The target is an excisionase family DNA binding protein from Thermosporothrix.

Target sequence: MEPEKPEPMLTVEDLCDILRLNKKAVQKMLRQGTITAHKINNKEWRVSRAALQDYLDRTSNKPGSKQ

Starting antibody Fv, numbered sequentially along each chain: VH: QVQLVQSGAEVKKPGSSVKVSCKASGYTFTSALYHWVRQAPGQGLEWMGWIYPRTLFPQYNEKFKGRVTITADKSTSTAYMELSSLRSEDTAVYYCARLKYDDVYWGQGTTVTVSS VL: DIQMTQSPSSLSASVGDRVTITCKASQNIFNDLAWYQQKPGKAPKSLISSASHLQSGVPSRFSGSGSGTDFTLTISSLQPEDFATYFCQQLFRMPYTFGQGTKVEIK

In silico complex, binder last:
Amino acid sequence: MEPEKPEPMLTVEDLCDILRLNKKAVQKMLRQGTITAHKINNKEWRVSRAALQDYLDRTSNKPGSKQ
Amino acid sequence: QVQLVQSGAEVKKPGSSVKVSCKASGYTFTSALYHWVRQAPGQGLEWMGWIYPRTLFPQYNEKFKGRVTITADKSTSTAYMELSSLRSEDTAVYYCARLKYDDVYWGQGTTVTVSS
Amino acid sequence: DIQMTQSPSSLSASVGDRVTITCKASQNIFNDLAWYQQKPGKAPKSLISSASHLQSGVPSRFSGSGSGTDFTLTISSLQPEDFATYFCQQLFRMPYTFGQGTKVEIK
Repeated sequence: MEPEKPEPMLTVEDLCDILRLNKKAVQKMLRQGTITAHKINNKEWRVSRAALQDYLDRTSNKPGSKQ
Repeated sequence: QVQLVQSGAEVKKPGSSVKVSCKASGYTFTSALYHWVRQAPGQGLEWMGWIYPRTLFPQYNEKFKGRVTITADKSTSTAYMELSSLRSEDTAVYYCARLKYDDVYWGQGTTVTVSS
Repeated sequence: DIQMTQSPSSLSASVGDRVTITCKASQNIFNDLAWYQQKPGKAPKSLISSASHLQSGVPSRFSGSGSGTDFTLTISSLQPEDFATYFCQQLFRMPYTFGQGTKVEIK
């Protein structure tokens, strides 16, 4: 029995929505390794649900930079 | 403009489950967080959890983890909260709220009464 | 959990009075605090976000201030429609806790 498709990884847009931060702030977090992430083809960030969950468990949603 | 319309009042027996719906209109459903908050009679407000519909990614207040399930249906722009193993202290008004950045819009509330 | 403590729990005031309500967080929440108004039998209504940002359609007599742990909601000239219960909520760290509420009553 094969499992359902893996849940999609989160994009920068998803993180902006979830964390209530602007794109610049989220991209900075990802560059600094604040949340474990993968950069696809040296262009786009992807974050697993587990990595985001680990971040949320250890920290808090900060107030968003204005978008 | 954003409107959140919740399902009607429910009367439930202890040990059963309730599922409350919250239909969103006026804005993109998938780009916001949908929170669930309850208020027991004469009491303050208690945060239960949220869901992010684009990826169906939920978060829960540990107090309710194991009894609460928060889901969403993108095709109907509807968020759901299901609370199981109901007890009399779960009698409350249950609210959904849409949080987009700093904008918060509340549903009208759904009264759930748990009585034997 | 971050505990939110409001003061006072209730107050009596006359139309035209300046009313202040305080909310204290048990730890630094920066400016990630919201204020809500709730009338009996009604859903909460958003007044202030990010400690000081007035929400659309909210009268300018409402204002919020503070950061860190100490926050204030001010009604500069109380109107008859302002008699309600007011709640603060921190949105910094889950679970997103509320203050116990402040009931503003007519004197």

All structures and effects described here come from computation, and none has been measured experimentally.

The first trial makes heavy-chain L56D in CDR-H2, where the leucine's backbone hydrogen-bonds to target R49. The variant ranks higher and becomes the current lead. Aspartate keeps the same bond, so the contacts do not explain the gain. A negative charge near the arginine may help, although no salt bridge appears.

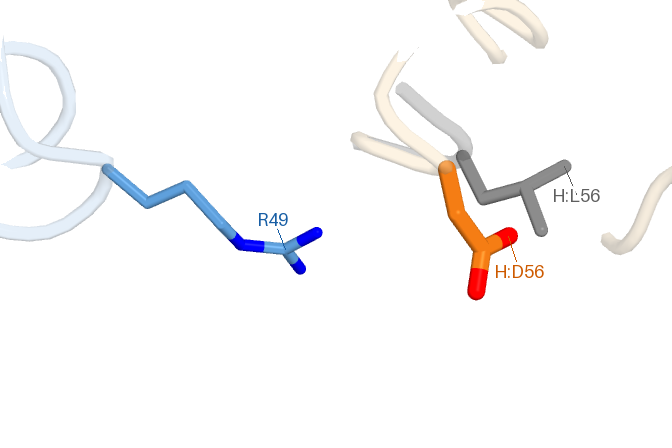
Heavy-chain L56D beside target R49, with the old side chain gray, the new one orange and target residues blue, as in all close-ups. The close-ups each come from a single predicted structure, whose polar contacts are dashed; the text goes by what most predictions agree on, which may be fewer bonds.

Heavy-chain F57I replaces a CDR-H2 ring that lies against target L52 and L56. It is predicted to bind worse. Isoleucine contacts target L10 and R49 instead, and heavy-chain T55 loses its backbone hydrogen bond to R49. The shorter, branched side chain probably cannot reach the leucines of the target helix.

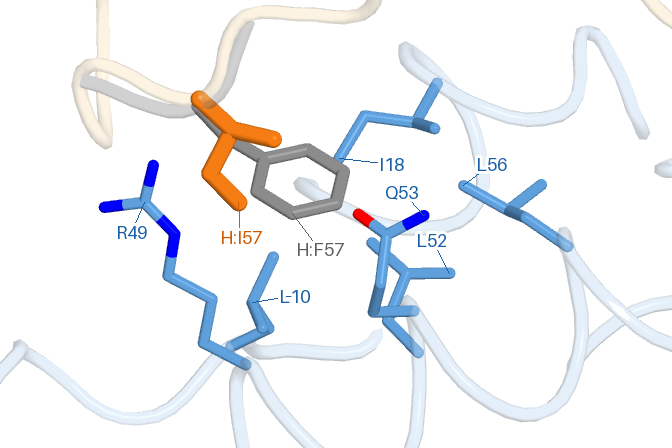
Heavy-chain F57I with target L10, R49, L52 and L56.

The next trial combines heavy-chain R54K and F57I. In CDR-H2, R54 forms salt bridges with target E13, D14 and D17, while F57 covers target L52 and L56. The pair ranks lower. Lysine retains only D14, isoleucine again moves to L10 and R49, and the pose shifts, bringing heavy-chain W50 to target L56 and light-chain M94 to target N61. Since F57I is unfavorable alone, the lysine's share is unclear.

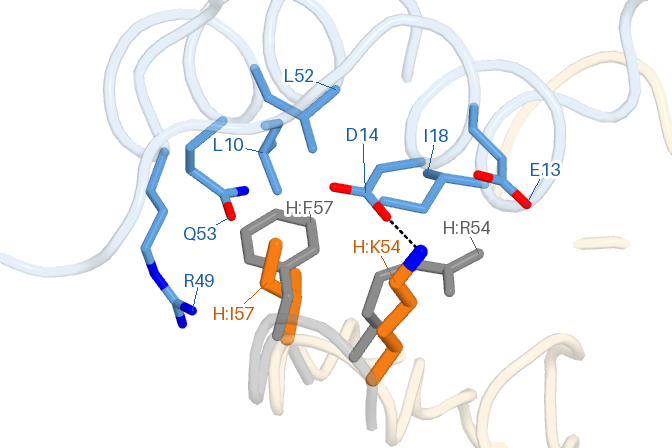
Heavy-chain R54K and F57I with target E13, D14, R49 and L52.

In CDR-H1, heavy-chain L33F enlarges a side chain that rests against target I18. The result is a large predicted loss. The complex can no longer be modelled reliably, which suggests that the space beside I18 is too tight for a ring.

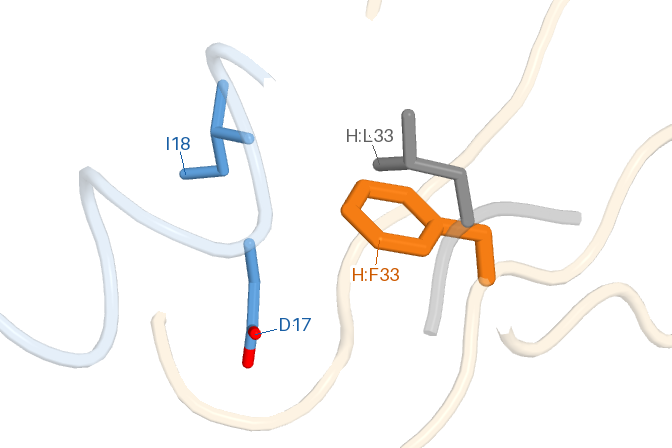
Heavy-chain L33F with target D17 and I18.

Light-chain N31Q lengthens a CDR-L1 residue that only grazes target K66. The ranking is essentially unchanged, and the substitution is not kept. Glutamine finds no lasting partner, as suits a peripheral position. New links from heavy-chain E62 to target K62 and from light-chain R93 to target T59 bring no net benefit.

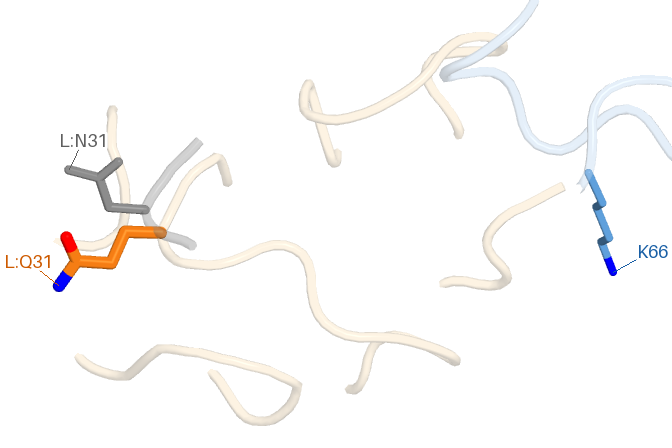
Light-chain N31Q near target K66.

Heavy-chain Y52R and Y101T are tried together. Y52, in CDR-H2, hydrogen-bonds to target D14 and D17 and lies against both and I18, while Y101, in CDR-H3, contacts target R20. This variant ranks far lower, and no dependable binding mode emerges. Losing a ring that offers both polar and nonpolar contact at position 52 is a plausible cause, but the substitutions are not separated.

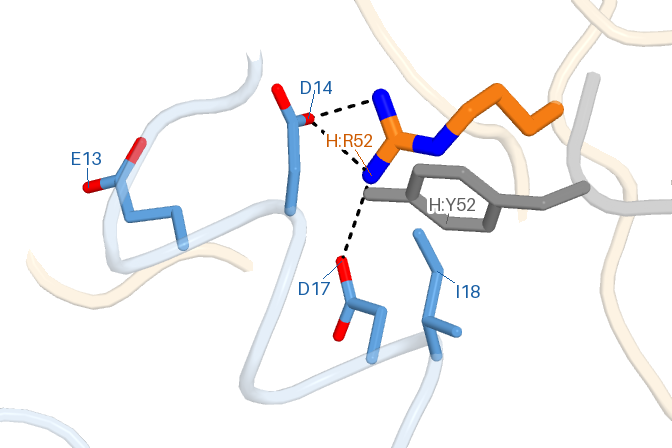
Heavy-chain Y52R with target E13, D14, D17 and I18.

Heavy-chain F57I is next paired with light-chain R93I. The phenylalanine contacts target L52 and L56, and the CDR-L3 arginine skims target T59, S60 and N61. The combination is expected to be a weaker binder. Light-chain I93 settles against T59 and S60, but heavy-chain I57 again trades the leucines for L10 and R49, which may be enough to account for the loss.

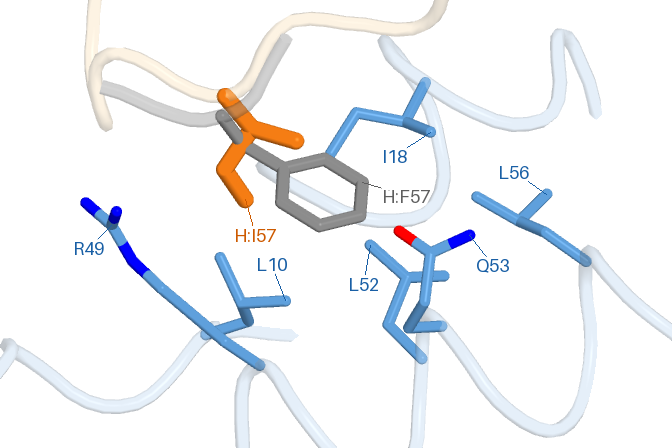
Heavy-chain F57I among target L10, R49, L52 and L56.

Heavy-chain Y101L removes the CDR-H3 ring that lies against target R20. The substitution is predicted to be harmless, and the current lead stands. Leucine makes only faint contact with R20, so the ring's packing there seems to contribute little.

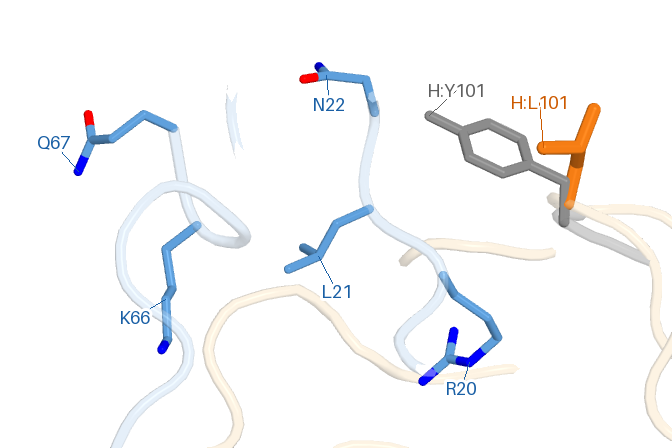
Heavy-chain Y101L with target R20, L21 and N22.

Heavy-chain T55V swaps a hydroxyl for a methyl group in CDR-H2, where threonine contacts target L10 and hydrogen-bonds through its backbone to target R49. The variant is predicted to bind better and becomes the current lead. Valine keeps both interactions and adds target P8, so a fully nonpolar side chain probably suits this proline and leucine patch. Heavy-chain R54 also gives up target D17 for the M9 backbone and closer contact with D14. Heavy-chain L99 and Y101 ease away from target R20, and light-chain Y96 gains packing with target N61.

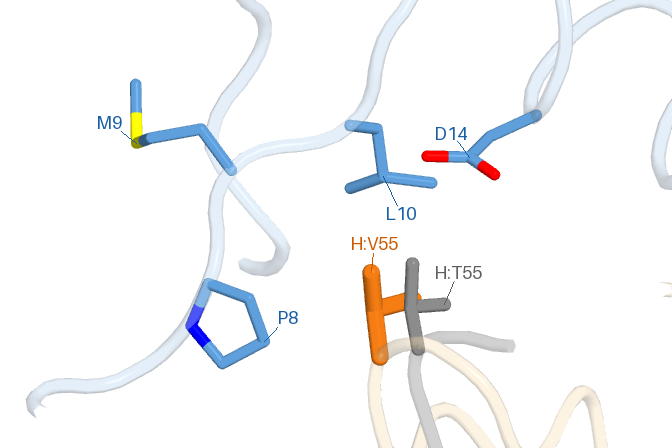
Heavy-chain T55V with target P8, M9, L10 and D14.

Heavy-chain F57I is then tried on this background, where the ring spans target R49, L52, Q53 and L56. It gives a predicted loss. Isoleucine reaches only L10 and R49, and light-chain Y96 loses its packing with target N61. The neighboring valine evidently does not make up for the missing ring.

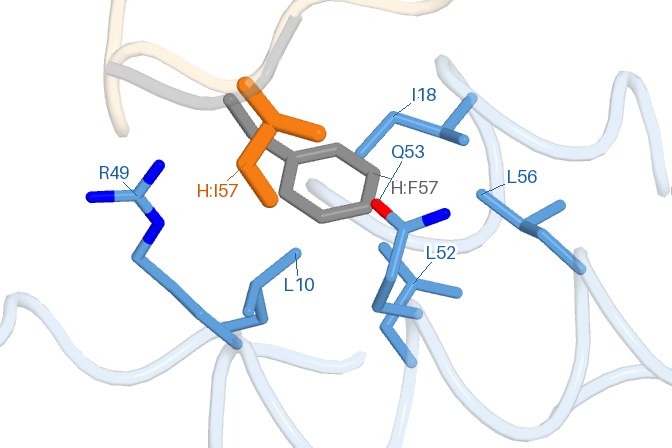
Heavy-chain F57I with target L10, R49, L52, Q53 and L56.

The following trial makes heavy-chain Y101K and light-chain Y96H. Y101 now only brushes target C16, D17 and R20, while Y96, in CDR-L3, contacts and hydrogen-bonds to target N61. The pair ranks higher, and both are carried into the current lead. K101 forms a backbone hydrogen bond with R20, and heavy-chain K100 gains packing with D17. H96 has no persistent partner, light-chain F30 leaves target K66, and light-chain L91 loses its backbone bond to R20. Extra positive charge near D17 may help, but neither substitution can be credited alone.

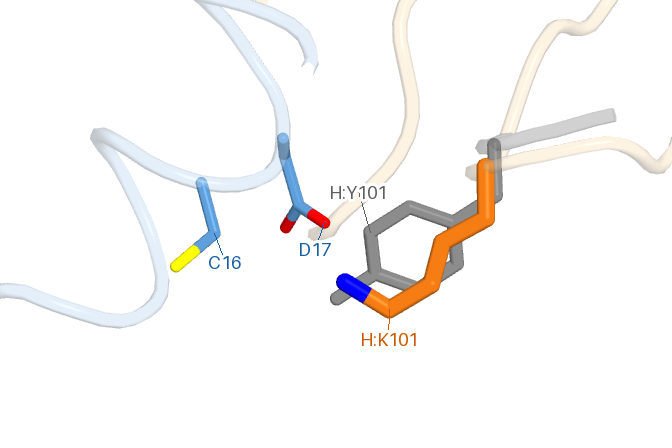
Heavy-chain Y101K near target C16 and D17.

Heavy-chain F57V and K101S shorten the residue spanning target R49, L52, Q53 and L56 and the one bonded to target R20. Together they are predicted to bind much worse. Valine retains only R49 and L52, and serine makes no stable contact, although heavy-chain L99 returns to R20. Reduced coverage of the helix fits the F57I results, and losing the lysine may add to the cost.

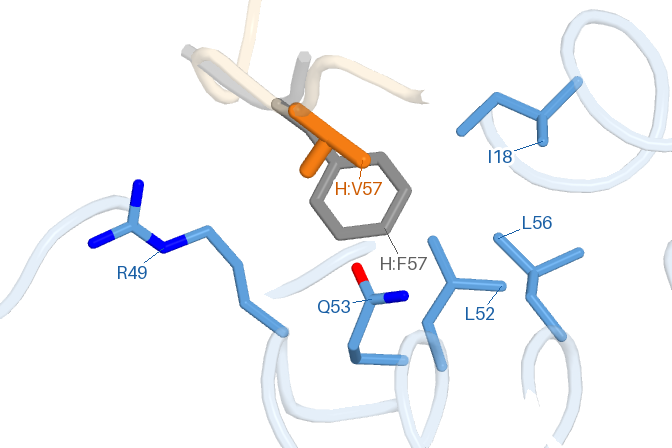
Heavy-chain F57V with target R49, L52, Q53 and L56.

Heavy-chain R54Y replaces the arginine that hydrogen-bonds to the target M9 backbone and forms a salt bridge with target D14. It is predicted to be strongly harmful. Tyrosine still lies against D14 but makes neither polar interaction, and a new contact between heavy-chain Y52 and target L10 does not compensate. This acidic site appears to need charge and hydrogen bonding more than bulk.

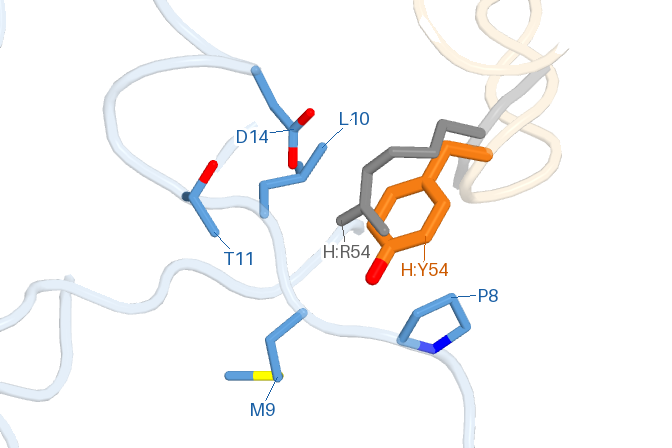
Heavy-chain R54Y with target M9, L10, T11 and D14.

In CDR-L3, light-chain L91M alters a side chain resting against target R20. The variant ranks about level with the current lead and is not adopted. Methionine keeps the contact and restores a backbone hydrogen bond to R20, so either nonpolar side chain seems adequate.

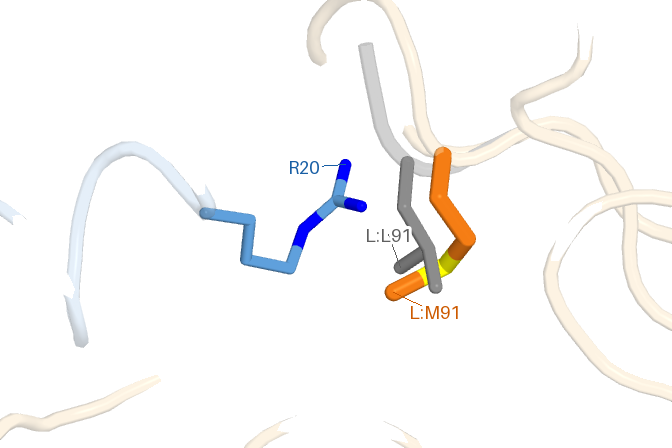
Light-chain L91M beside target R20.

Light-chain Q27H changes a CDR-L1 residue in marginal contact with target N61. There is no appreciable predicted gain or loss, and glutamine stays. Histidine does not engage the target consistently, as expected at the rim of the interface.

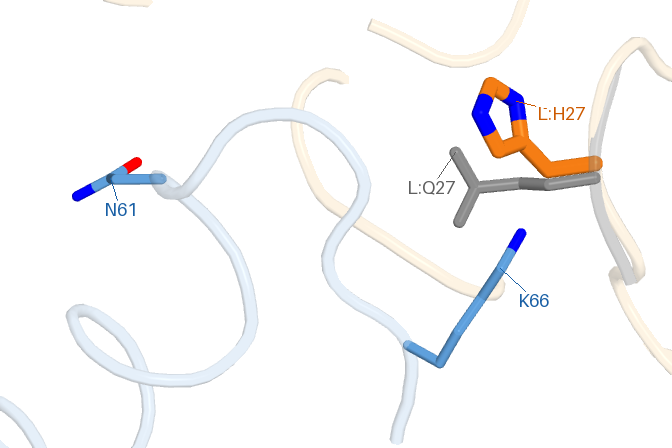
Light-chain Q27H near target N61 and K66.

Light-chain D32F removes a CDR-L1 carboxylate that contacts target R20 and forms a salt bridge with it. The variant is predicted to bind about equally well, leaving the current lead in place. Phenylalanine also lies against R20, and contact between ring and arginine may offset the lost charge pair.

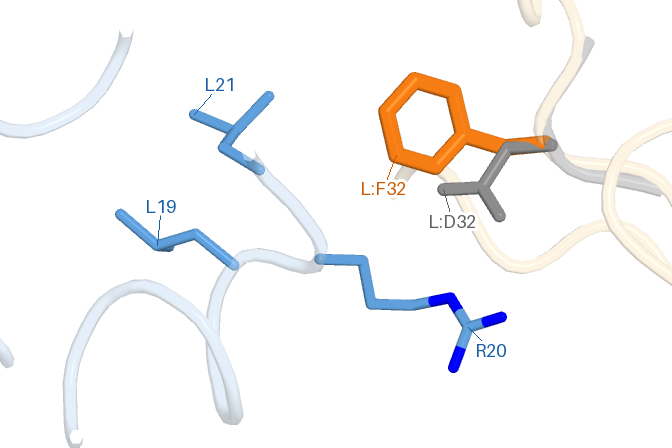
Light-chain D32F with target L19, R20 and L21.

Heavy-chain F57S puts a small polar residue in place of the ring covering target R49, L52, Q53 and L56. It is expected to be a far weaker binder. Serine scarcely reaches R49 and L52, probably leaving the nonpolar face of the helix uncovered.

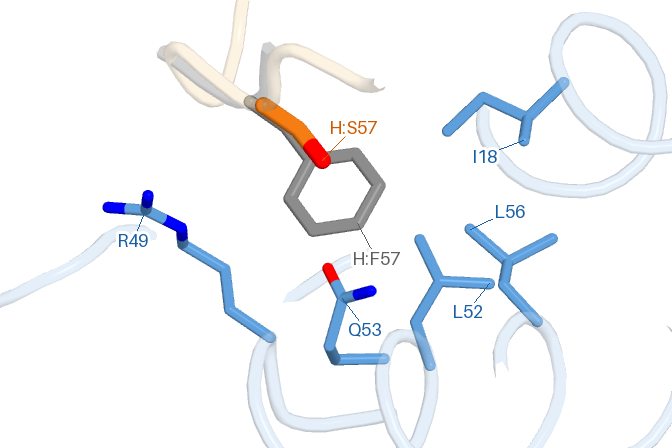
Heavy-chain F57S with target R49, L52, Q53 and L56.

Light-chain R93G deletes a side chain that contacts target T59 and hydrogen-bonds to its backbone. The ranking hardly moves, and the substitution is not kept. Glycine has only slight contact with target N61 and K62, suggesting that the T59 interaction is dispensable.

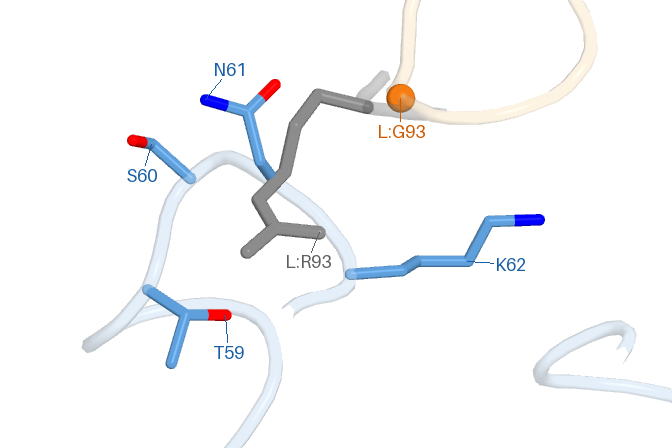
Light-chain R93G with target T59, S60, N61 and K62.

The best design carries heavy-chain T55V, L56D and Y101K with light-chain Y96H. It ranks far higher than the starting antibody, and its interface is predicted with confidence.

Final sequence: VH: QVQLVQSGAEVKKPGSSVKVSCKASGYTFTSALYHWVRQAPGQGLEWMGWIYPRVDFPQYNEKFKGRVTITADKSTSTAYMELSSLRSEDTAVYYCARLKKDDVYWGQGTTVTVSS VL: DIQMTQSPSSLSASVGDRVTITCKASQNIFNDLAWYQQKPGKAPKSLISSASHLQSGVPSRFSGSGSGTDFTLTISSLQPEDFATYFCQQLFRMPHTFGQGTKVEIK

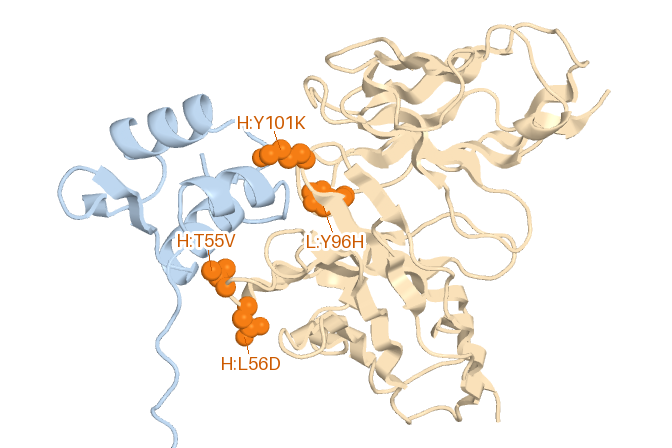
The final complex, with the target pale blue, the binder pale orange and side chains that differ from the start shown as orange spheres.

The predictions favor an interface carried mainly by heavy-chain CDR-H2. Position 57 does best with phenylalanine across target R49, L52, Q53 and L56, position 55 with valine against target P8 and L10, and position 56 with aspartate near target R49. The target's acidic D14 and D17 are met by basic and hydrogen-bonding side chains, namely heavy-chain R54, Y52 and K100. Target I18 is covered by heavy-chain W50, Y52 and L33, the last apparently with little room to grow. Heavy-chain K101 is favored as tested, together with light-chain H96.

Light-chain positions 32 and 91 beside target R20, and the peripheral positions 27, 31 and 93, tolerate the single substitutions tried without a predicted gain. On the heavy chain, the predictions argue against a smaller side chain at 57, a neutral aromatic at 54, a ring at 33, and the combination of Y52R with Y101T.